Biochemist: A tryptophan on a target loop meets the second helix of our 71-residue minibinder. The target is a Bacteroidota nucleotidyltransferase, possibly just one domain of it.

Target sequence: MNIFYKEHRVLLEALLKNRVEFILIGGYAVNYYGYNRVTGDMDIWIKPDNENKERLLQSLSNLNFDEEGISIIRSWDFTKPQIFQIGKENQPDKTEFMTHISGIGYDEADKQKISAVLEDLKLPIIYYHHLIQNKKATGRLKDENDVAYLEKIKRLKKGSND

Starting binder: QKDLFFGIKFTFRLPEELYPLYLEHARENGGGSDSEIEKLIEEVDEFVDKRKKQFEKLKKKYKERREARKQ

Predicted structure:
């Protein structure tokens, strides 16, 4: 029943509390749409503006993240593509923050994102067709496999009424 | 409880699949000539290198802090 690592859940709660604008993408979104594959990483698409950057950094500061690391990221312009990861060296479950992804812009994705309730958290998840669009634009073998399975699941659900 | 994120580290990597996105953004006002593309690639490479150096410097400070505690 638990779909979150404790660290991922607490981080998401802090982002929501501080009104950080984000969309869940990657493996968590793939799992939401019914392709349950092993995923350890959390991928968070952050609205690409500097006001939202400061809300993100405040959330990390409230969780006692290293202030020198926060200061480095504060020097970045979030209106341009930015990416960084957080995690513990001996643990596999990283969280990746990014401002831009392939194939789709944030403003368009934000208009179509879905609100999912997962273990009593109301979380913004990338729209199904935008997830497919992103994975096709990325083009890795892993992403092609995700697309194939997601499209198969969708066909089976449509055909179940037959 | 308060220490749930103890030992958390910031890292930078540019996944290979995102490199074209960085190039696309860098050329948003550029032309299309091959020489301009080479300059854009150099600019992105310098940007990536700068980010790597920032976090390597931070990683070195973390190591120094750990060694100082042992003394």
């Amino acid at each position: 029943m638990n779909i979150f690592y404790k660290e991922h859940r607490v981080l998401l709660e802090a982002l929501l509390k501080n009104r950080v604008e984000f969309i869940l993408i990657g493996g968590y979104a793939v799992n939401y749409y019914g392709y349950n594959r092993v995923t350890g990483d959390m991928d968070i698409w952050i609205k690409p503006d500097n006001e939202n950057k400061e809300r993100l950094l405040q959330s990390l500061s409230n969780l006692n993240f290293d202030e020198e690391g926060i200061s480095i990221i504060r020097s970045w312009d979030f209106t341009k593509p930015q990416i960084f990861q957080i995690g513990k060296e001996n643990q596999p479950d990283k969280t990746e923050f990014m401002t831009h992804i392939s194939g789709i812009g944030y403003d368009e994705a934000d208009k179509q994102k879905i609100s999912a309730v997962l273990e009593d958290l109301k979380l913004p998840i990338i729209y199904y067709h935008h997830l497919i669009q992103n994975k096709k634009a990325t083009g890795r073998l892993k992403d092609e496999n995700d697309v194939a399975y997601l499209e198969k699941i969708k066909r089976l659900k449509k055909g179940s009424n037959d | 409880q308060k220490d749930l994120f103890f030992g958390i580290k910031f890292t930078f990597r540019l996944p290979e699949e995102l490199y074209p996105l960085y190039l696309e953004h860098a050329r948003e006002n550029g032309g299309g000539s091959d020489s301009e593309i080479e300059k854009l690639i150099e600019e992105v490479d310098e940007f990536v290198d700068k980010r790597k150096k920032q976090f390597e410097k931070l990683k070195k400070k973390y190591k120094e802090r750990r060694e100082a505690r042992k003394q």

Structural biologist: Every structure and outcome here is computed rather than measured, so real binding may differ. Each design is compared with its parent, the best binder so far.

Biochemist: Does a design with F10K, Y22E and R51L outperform the starting binder?

Structural biologist: No, it is predicted to do far worse. In the parent, F10 lies among the target's L60, F65, I73 and F84, Y22 touches target P81, and R51 meets target W76 and Q82. No reliable pose remains. Burying lysine among hydrophobic residues is plausibly costly, but no substitution is isolated.

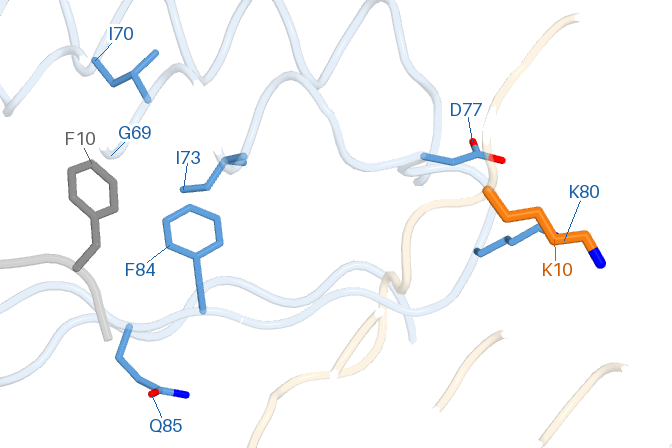
F10K is overlaid on the parent's pose near target I73 and F84, with the old side chain gray, the new one orange and target residues blue. These views use one predicted model apiece and draw its polar contacts as dashes; the text follows the consensus of the predictions, so the two can differ.

Biochemist: Do L4G, F6W and I8L together gain or lose affinity?

Structural biologist: They gain predicted affinity, and this becomes the parent. The pose shifts, and loop position 4 gives up target K6, E7 and V10. On the binder's strand, F6 only grazes the target, whereas W6 contacts its E7, L63, F65 and I86 through K88, with a backbone hydrogen bond to D66. Position 8 moves onto target G69, I72, I73 and F84. The broad indole may suit this largely hydrophobic patch, though the credit belongs to the set.

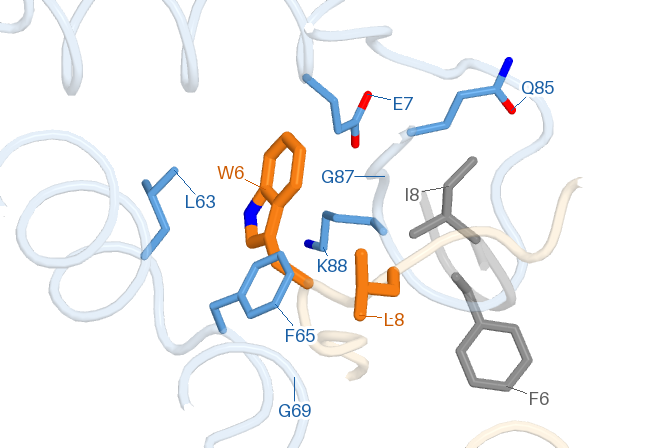
F6W and I8L appear near target L63, F65 and G69, with the old binder overlaid on the new pose.

Biochemist: Is L18S likely to reinforce the interaction?

Structural biologist: No, it is predicted to stay about the same, so we keep the parent. Serine in the first helix all but loses leucine's contact with target I83, suggesting that this contact contributes little.

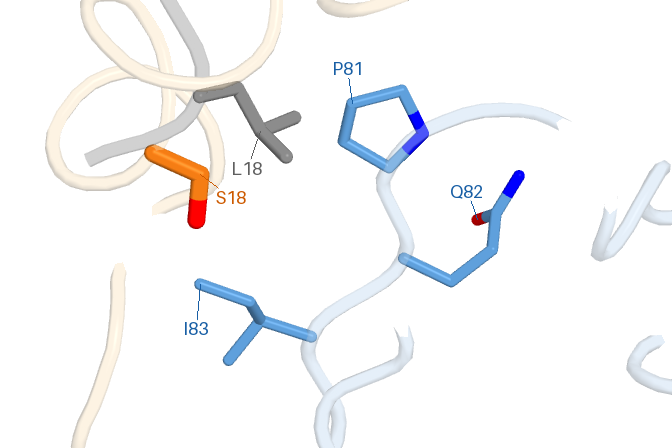
L18S is shown beside target P81, Q82 and I83.

Biochemist: Is binding preserved with F5G, L8I and K9Q?

Structural biologist: No, predicted binding is reduced. Position 5 loses its hold on target D66 and E89, and position 8 disengages. Glutamine trades K9's network along target Q85 through K88, Q91 and K94 for contact with E89. The whole segment seems to loosen.

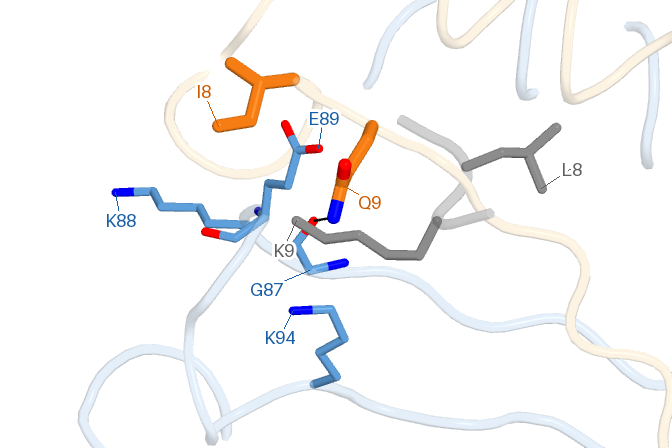
K9Q and L8I appear with target G87, K88, E89 and K94, the old binder overlaid on the new pose.

Biochemist: What does L58F do to binding?

Structural biologist: Modelled binding becomes far weaker. L58, in the second helix, rests against target E68 and I72. With phenylalanine the binder cannot be placed reliably, perhaps because the ring fits poorly there.

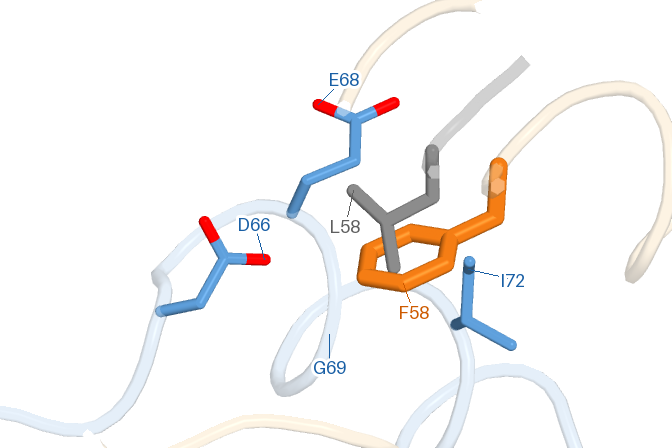
L58F is shown near target E68, G69 and I72.

Biochemist: Where does E43D stand relative to the parent?

Structural biologist: Behind it, in the prediction. E43, also in the second helix, forms a salt bridge with target K80, and that disappears. Aspartate keeps the charge but, one methylene shorter, probably cannot reach.

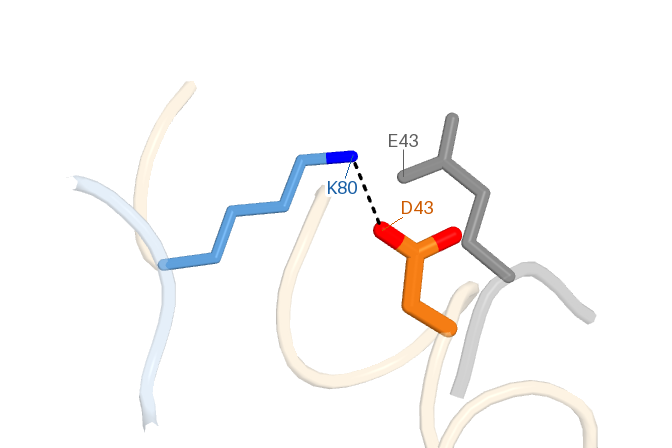
E43D is shown with target K80.

Biochemist: Is it fair to say L58N outperforms the parent?

Structural biologist: No, it is expected to fall far short. Leucine's packing against target E68 and I72 gives way to an uncertain pose. Asparagine is similar in size but polar, so, taken with phenylalanine, it suggests that both shape and hydrophobicity matter.

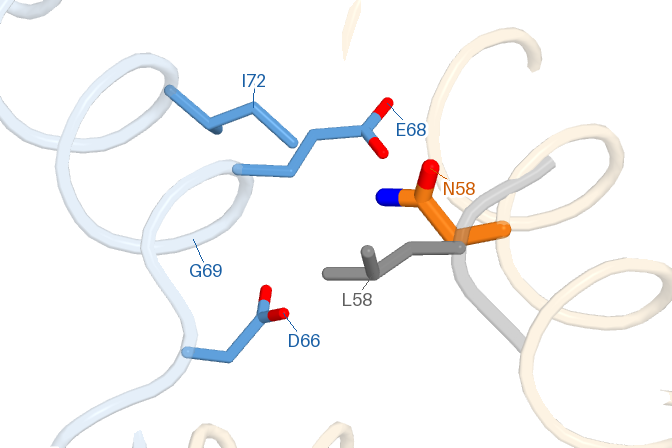
L58N is overlaid on the parent's pose near target E68 and I72.

Biochemist: Does R66Q gain or lose affinity?

Structural biologist: It loses a great deal of predicted affinity, with no dependable pose. R66, late in the second helix, only brushes target E89 and N90, so its contacts don't explain this.

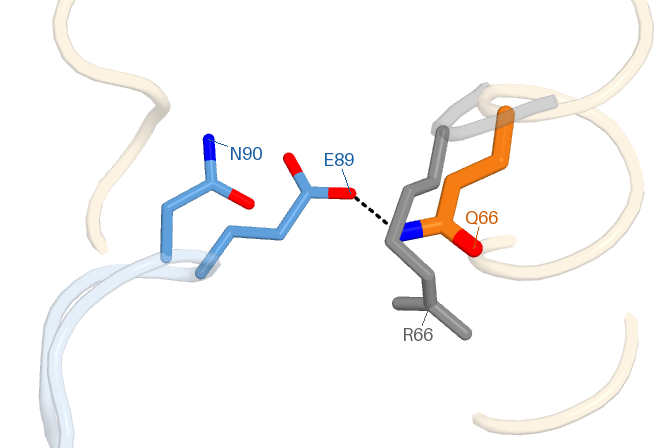
R66Q is shown near target E89 and N90.

Biochemist: Would F5L reinforce the interaction?

Structural biologist: The prediction leaves it much as it is, and the parent stays. Leucine keeps the backbone hydrogen bond to target E89 and contact with D66, while packing against N64 instead of E89. This loop position apparently needs no aromatic ring.

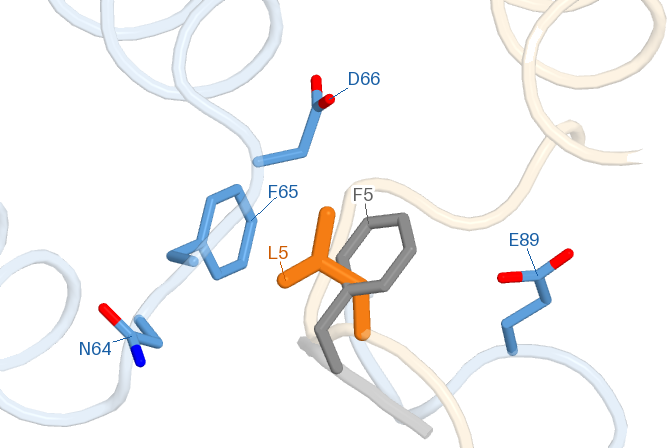
F5L is shown among target N64, D66 and E89.

Biochemist: Does binding survive D3V, L21A and Q54G?

Structural biologist: It is predicted to drop sharply. In the parent, D3 pairs with target K88, L21 covers target P81, I83, H100 and I101, and Q54 touches target I72. Removing a charge and trimming both helices leaves no credible pose, and the effects can't be separated.

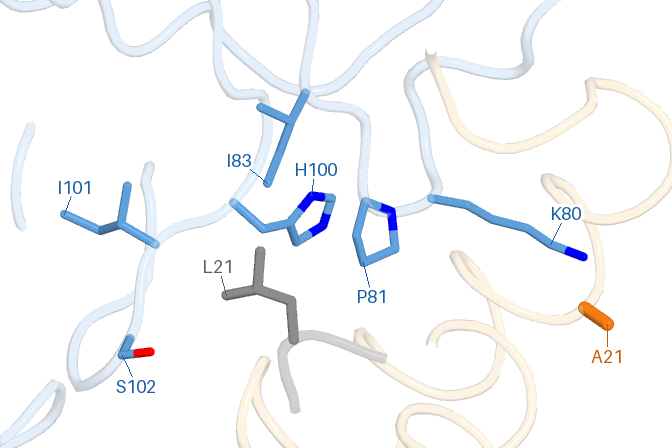
L21A is overlaid on the parent's pose near target P81, I83, H100 and I101.

Biochemist: What follows from H25T, K50L and Y62K?

Structural biologist: Computed binding becomes much weaker, and the pose is unresolved. The parent's H25 lies against target P81 and H100, Y62 hydrogen-bonds to target D66, and K50 hardly reaches target S75. Losing either ring could matter.

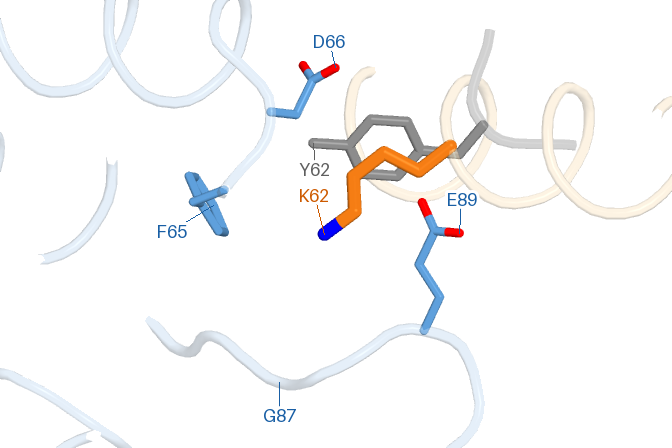
Y62K is shown near target F65 and D66.

Biochemist: Where do R51Y, L58I and Y62F leave us?

Structural biologist: Far behind the parent in predicted binding, without a trustworthy pose. R51 rests on target W76 and hydrogen-bonds to its Q82 and I83, which tyrosine may not reproduce. Isoleucine changes the branching beside target I72, and phenylalanine lacks a hydroxyl for target D66. Any could contribute.

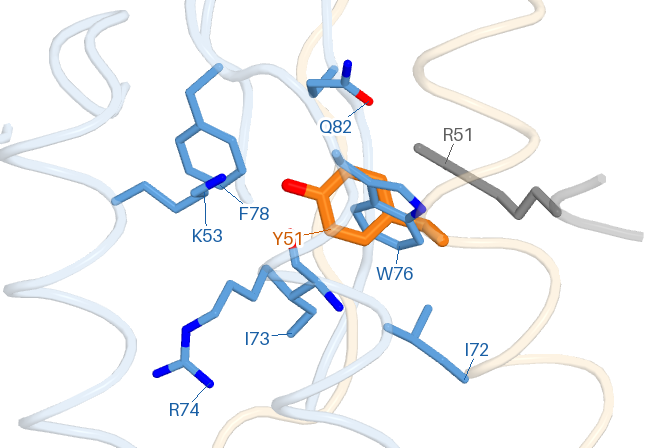
R51Y is overlaid on the parent's pose near target W76 and Q82.

Biochemist: Does Q54V outperform the parent?

Structural biologist: No, it is predicted to underperform badly. Q54 lies against target I72, and with valine no clear pose emerges. A short, beta-branched side chain may lack the reach and suit the helix less well.

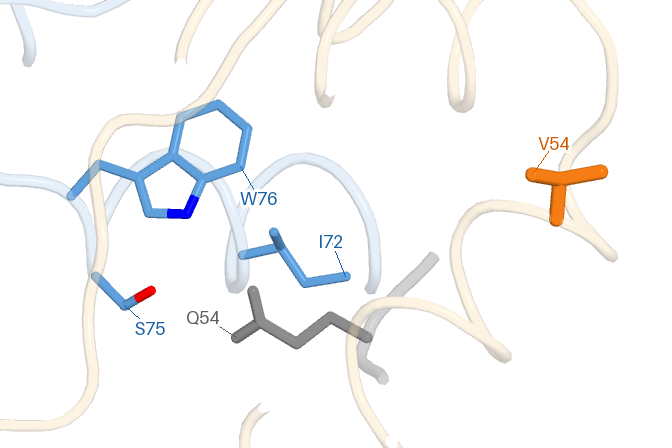
Q54V is overlaid on the parent's pose beside target I72, S75 and W76.

Biochemist: Is affinity gained or lost with F55Y, K61E and R66S?

Structural biologist: Much is lost in the prediction, and the placement becomes uncertain. The parent's F55 touches target W76, and K61 pairs with target E68, which glutamate would probably repel. But R66 also goes, and replacing it with glutamine alone is costly, so charge reversal needn't be the cause.

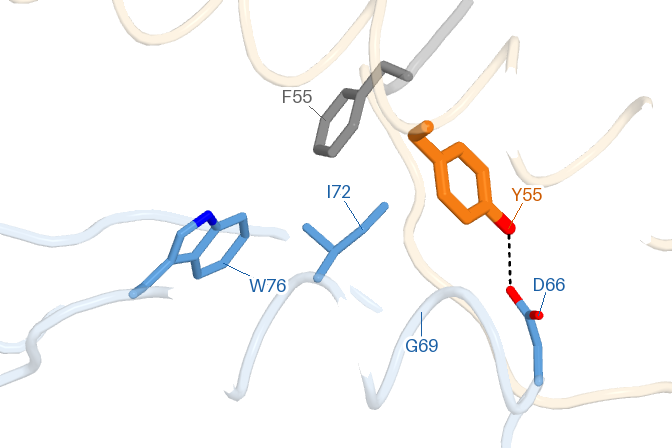
F55Y is shown near target I72 and W76.

Biochemist: Are D3Y, G7Y and E24F likely to reinforce the interaction?

Structural biologist: No, they are expected to undermine it. Y7 keeps the backbone bond to target G87 and adds packing there. However, position 3 loses its salt bridge to target K88, and position 24 loses target S102 and G103. Those losses may outweigh the added packing.

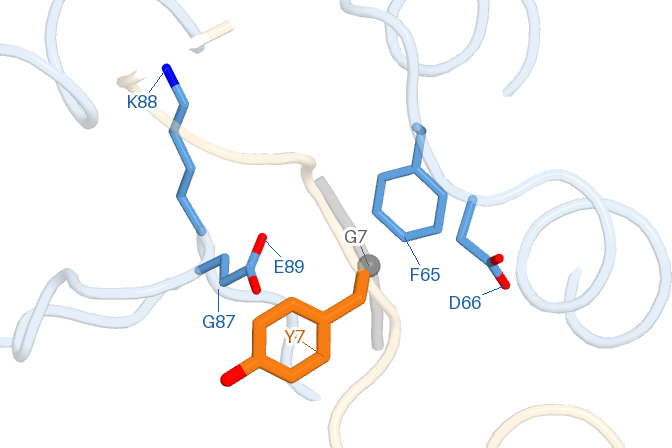
G7Y is shown beside target G87 and K88.

Biochemist: Is binding preserved with E17R?

Structural biologist: Preserved and greatly improved, by prediction, so this becomes the parent. E17, in the first helix, only skims target I83. Arginine packs against it and forms a salt bridge with target E96, replacing the one from binder R13. Binder L14 and L18 also gain contacts. Its length and positive charge probably suit this spot, despite the target's nearby R140.

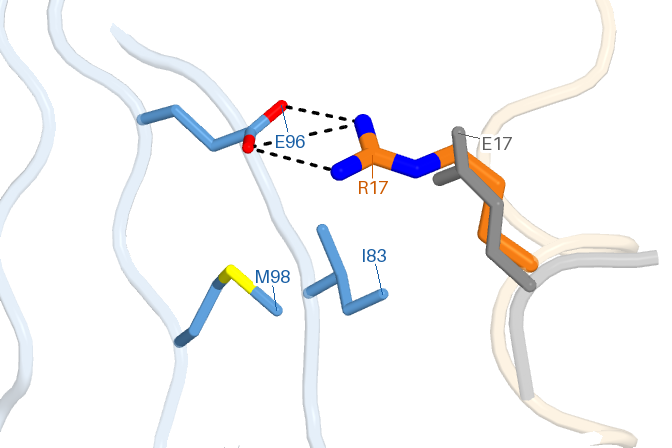
E17R is shown with target I83, E96 and M98.

Biochemist: What consequence do F5G, K9Q and E64A have?

Structural biologist: Predicted binding becomes far weaker. Position 5 loses its packing against target D66 and E89 and its backbone bond. Q9 keeps the backbone bond to target Q85 but drops those to K88 and Q91. Position 64 makes no lasting contact either way, so the loop substitutions are likelier causes.

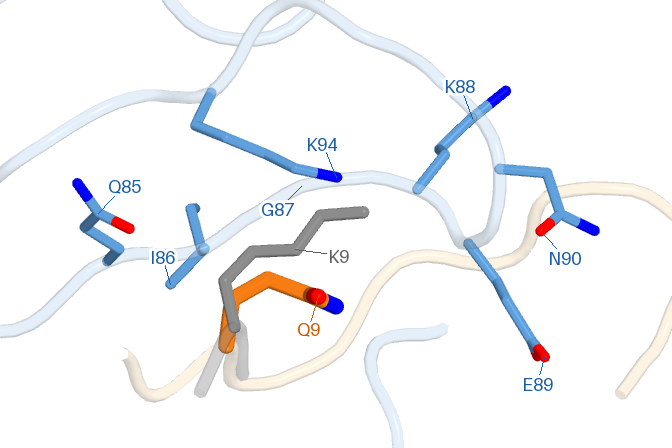
K9Q is shown near target Q85, I86, K88 and K94.

Biochemist: Where does F5G alone stand against the parent?

Structural biologist: Far behind in modelled binding. The backbone bond to target E89 survives, but packing against D66 and E89 is gone. Since leucine is tolerated in the earlier parent, this position seems to need bulk, or less flexibility than glycine brings.

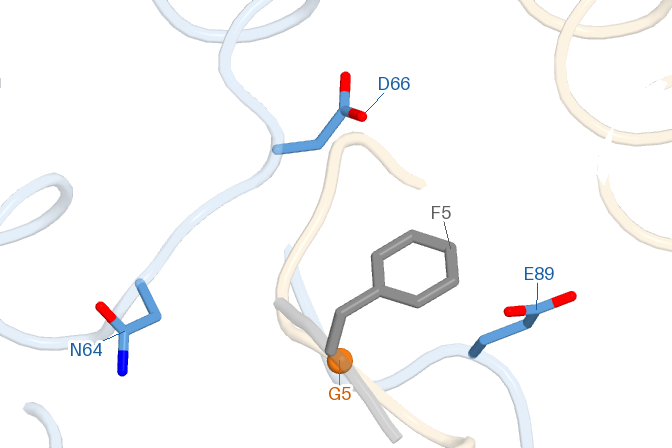
F5G is shown near target N64, D66 and E89.

Biochemist: Which design is best overall?

Structural biologist: The one carrying L4G, F6W, I8L and E17R. It is predicted to bind far better than the start, with a confidently modelled interface.

Its sequence: QKDGFWGLKFTFRLPERLYPLYLEHARENGGGSDSEIEKLIEEVDEFVDKRKKQFEKLKKKYKERREARKQ

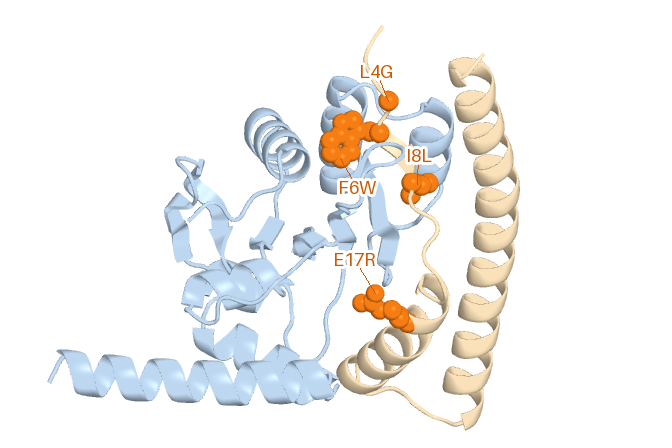
The final complex shows the target in pale blue and the binder in pale orange, with side chains that differ from the start as orange spheres.

Biochemist: So what does this target want from a binder?

Structural biologist: The predictions favor a segment that pairs its backbone with target Q85, G87 and E89. It carries phenylalanine or leucine at 5, W6 and L8 against the hydrophobic patch around target F65 and F84, and K9 along the target's strand. In the first helix they favor R17 reaching target E96, the clearest single gain. Hydrophobic L21 and polar E24 make further contacts, though neither is tested alone.

In the second helix they favor E43 reaching target K80, Q54 and L58 against target I72, and keeping R66 for reasons that remain unclear. Binder R51 and F55 cover target W76, while binder K61 and Y62 offer a charge and a hydroxyl to target E68 and D66. They argue against glycine at 5, a shorter acid at 43, valine at 54, and an aromatic or polar replacement at 58.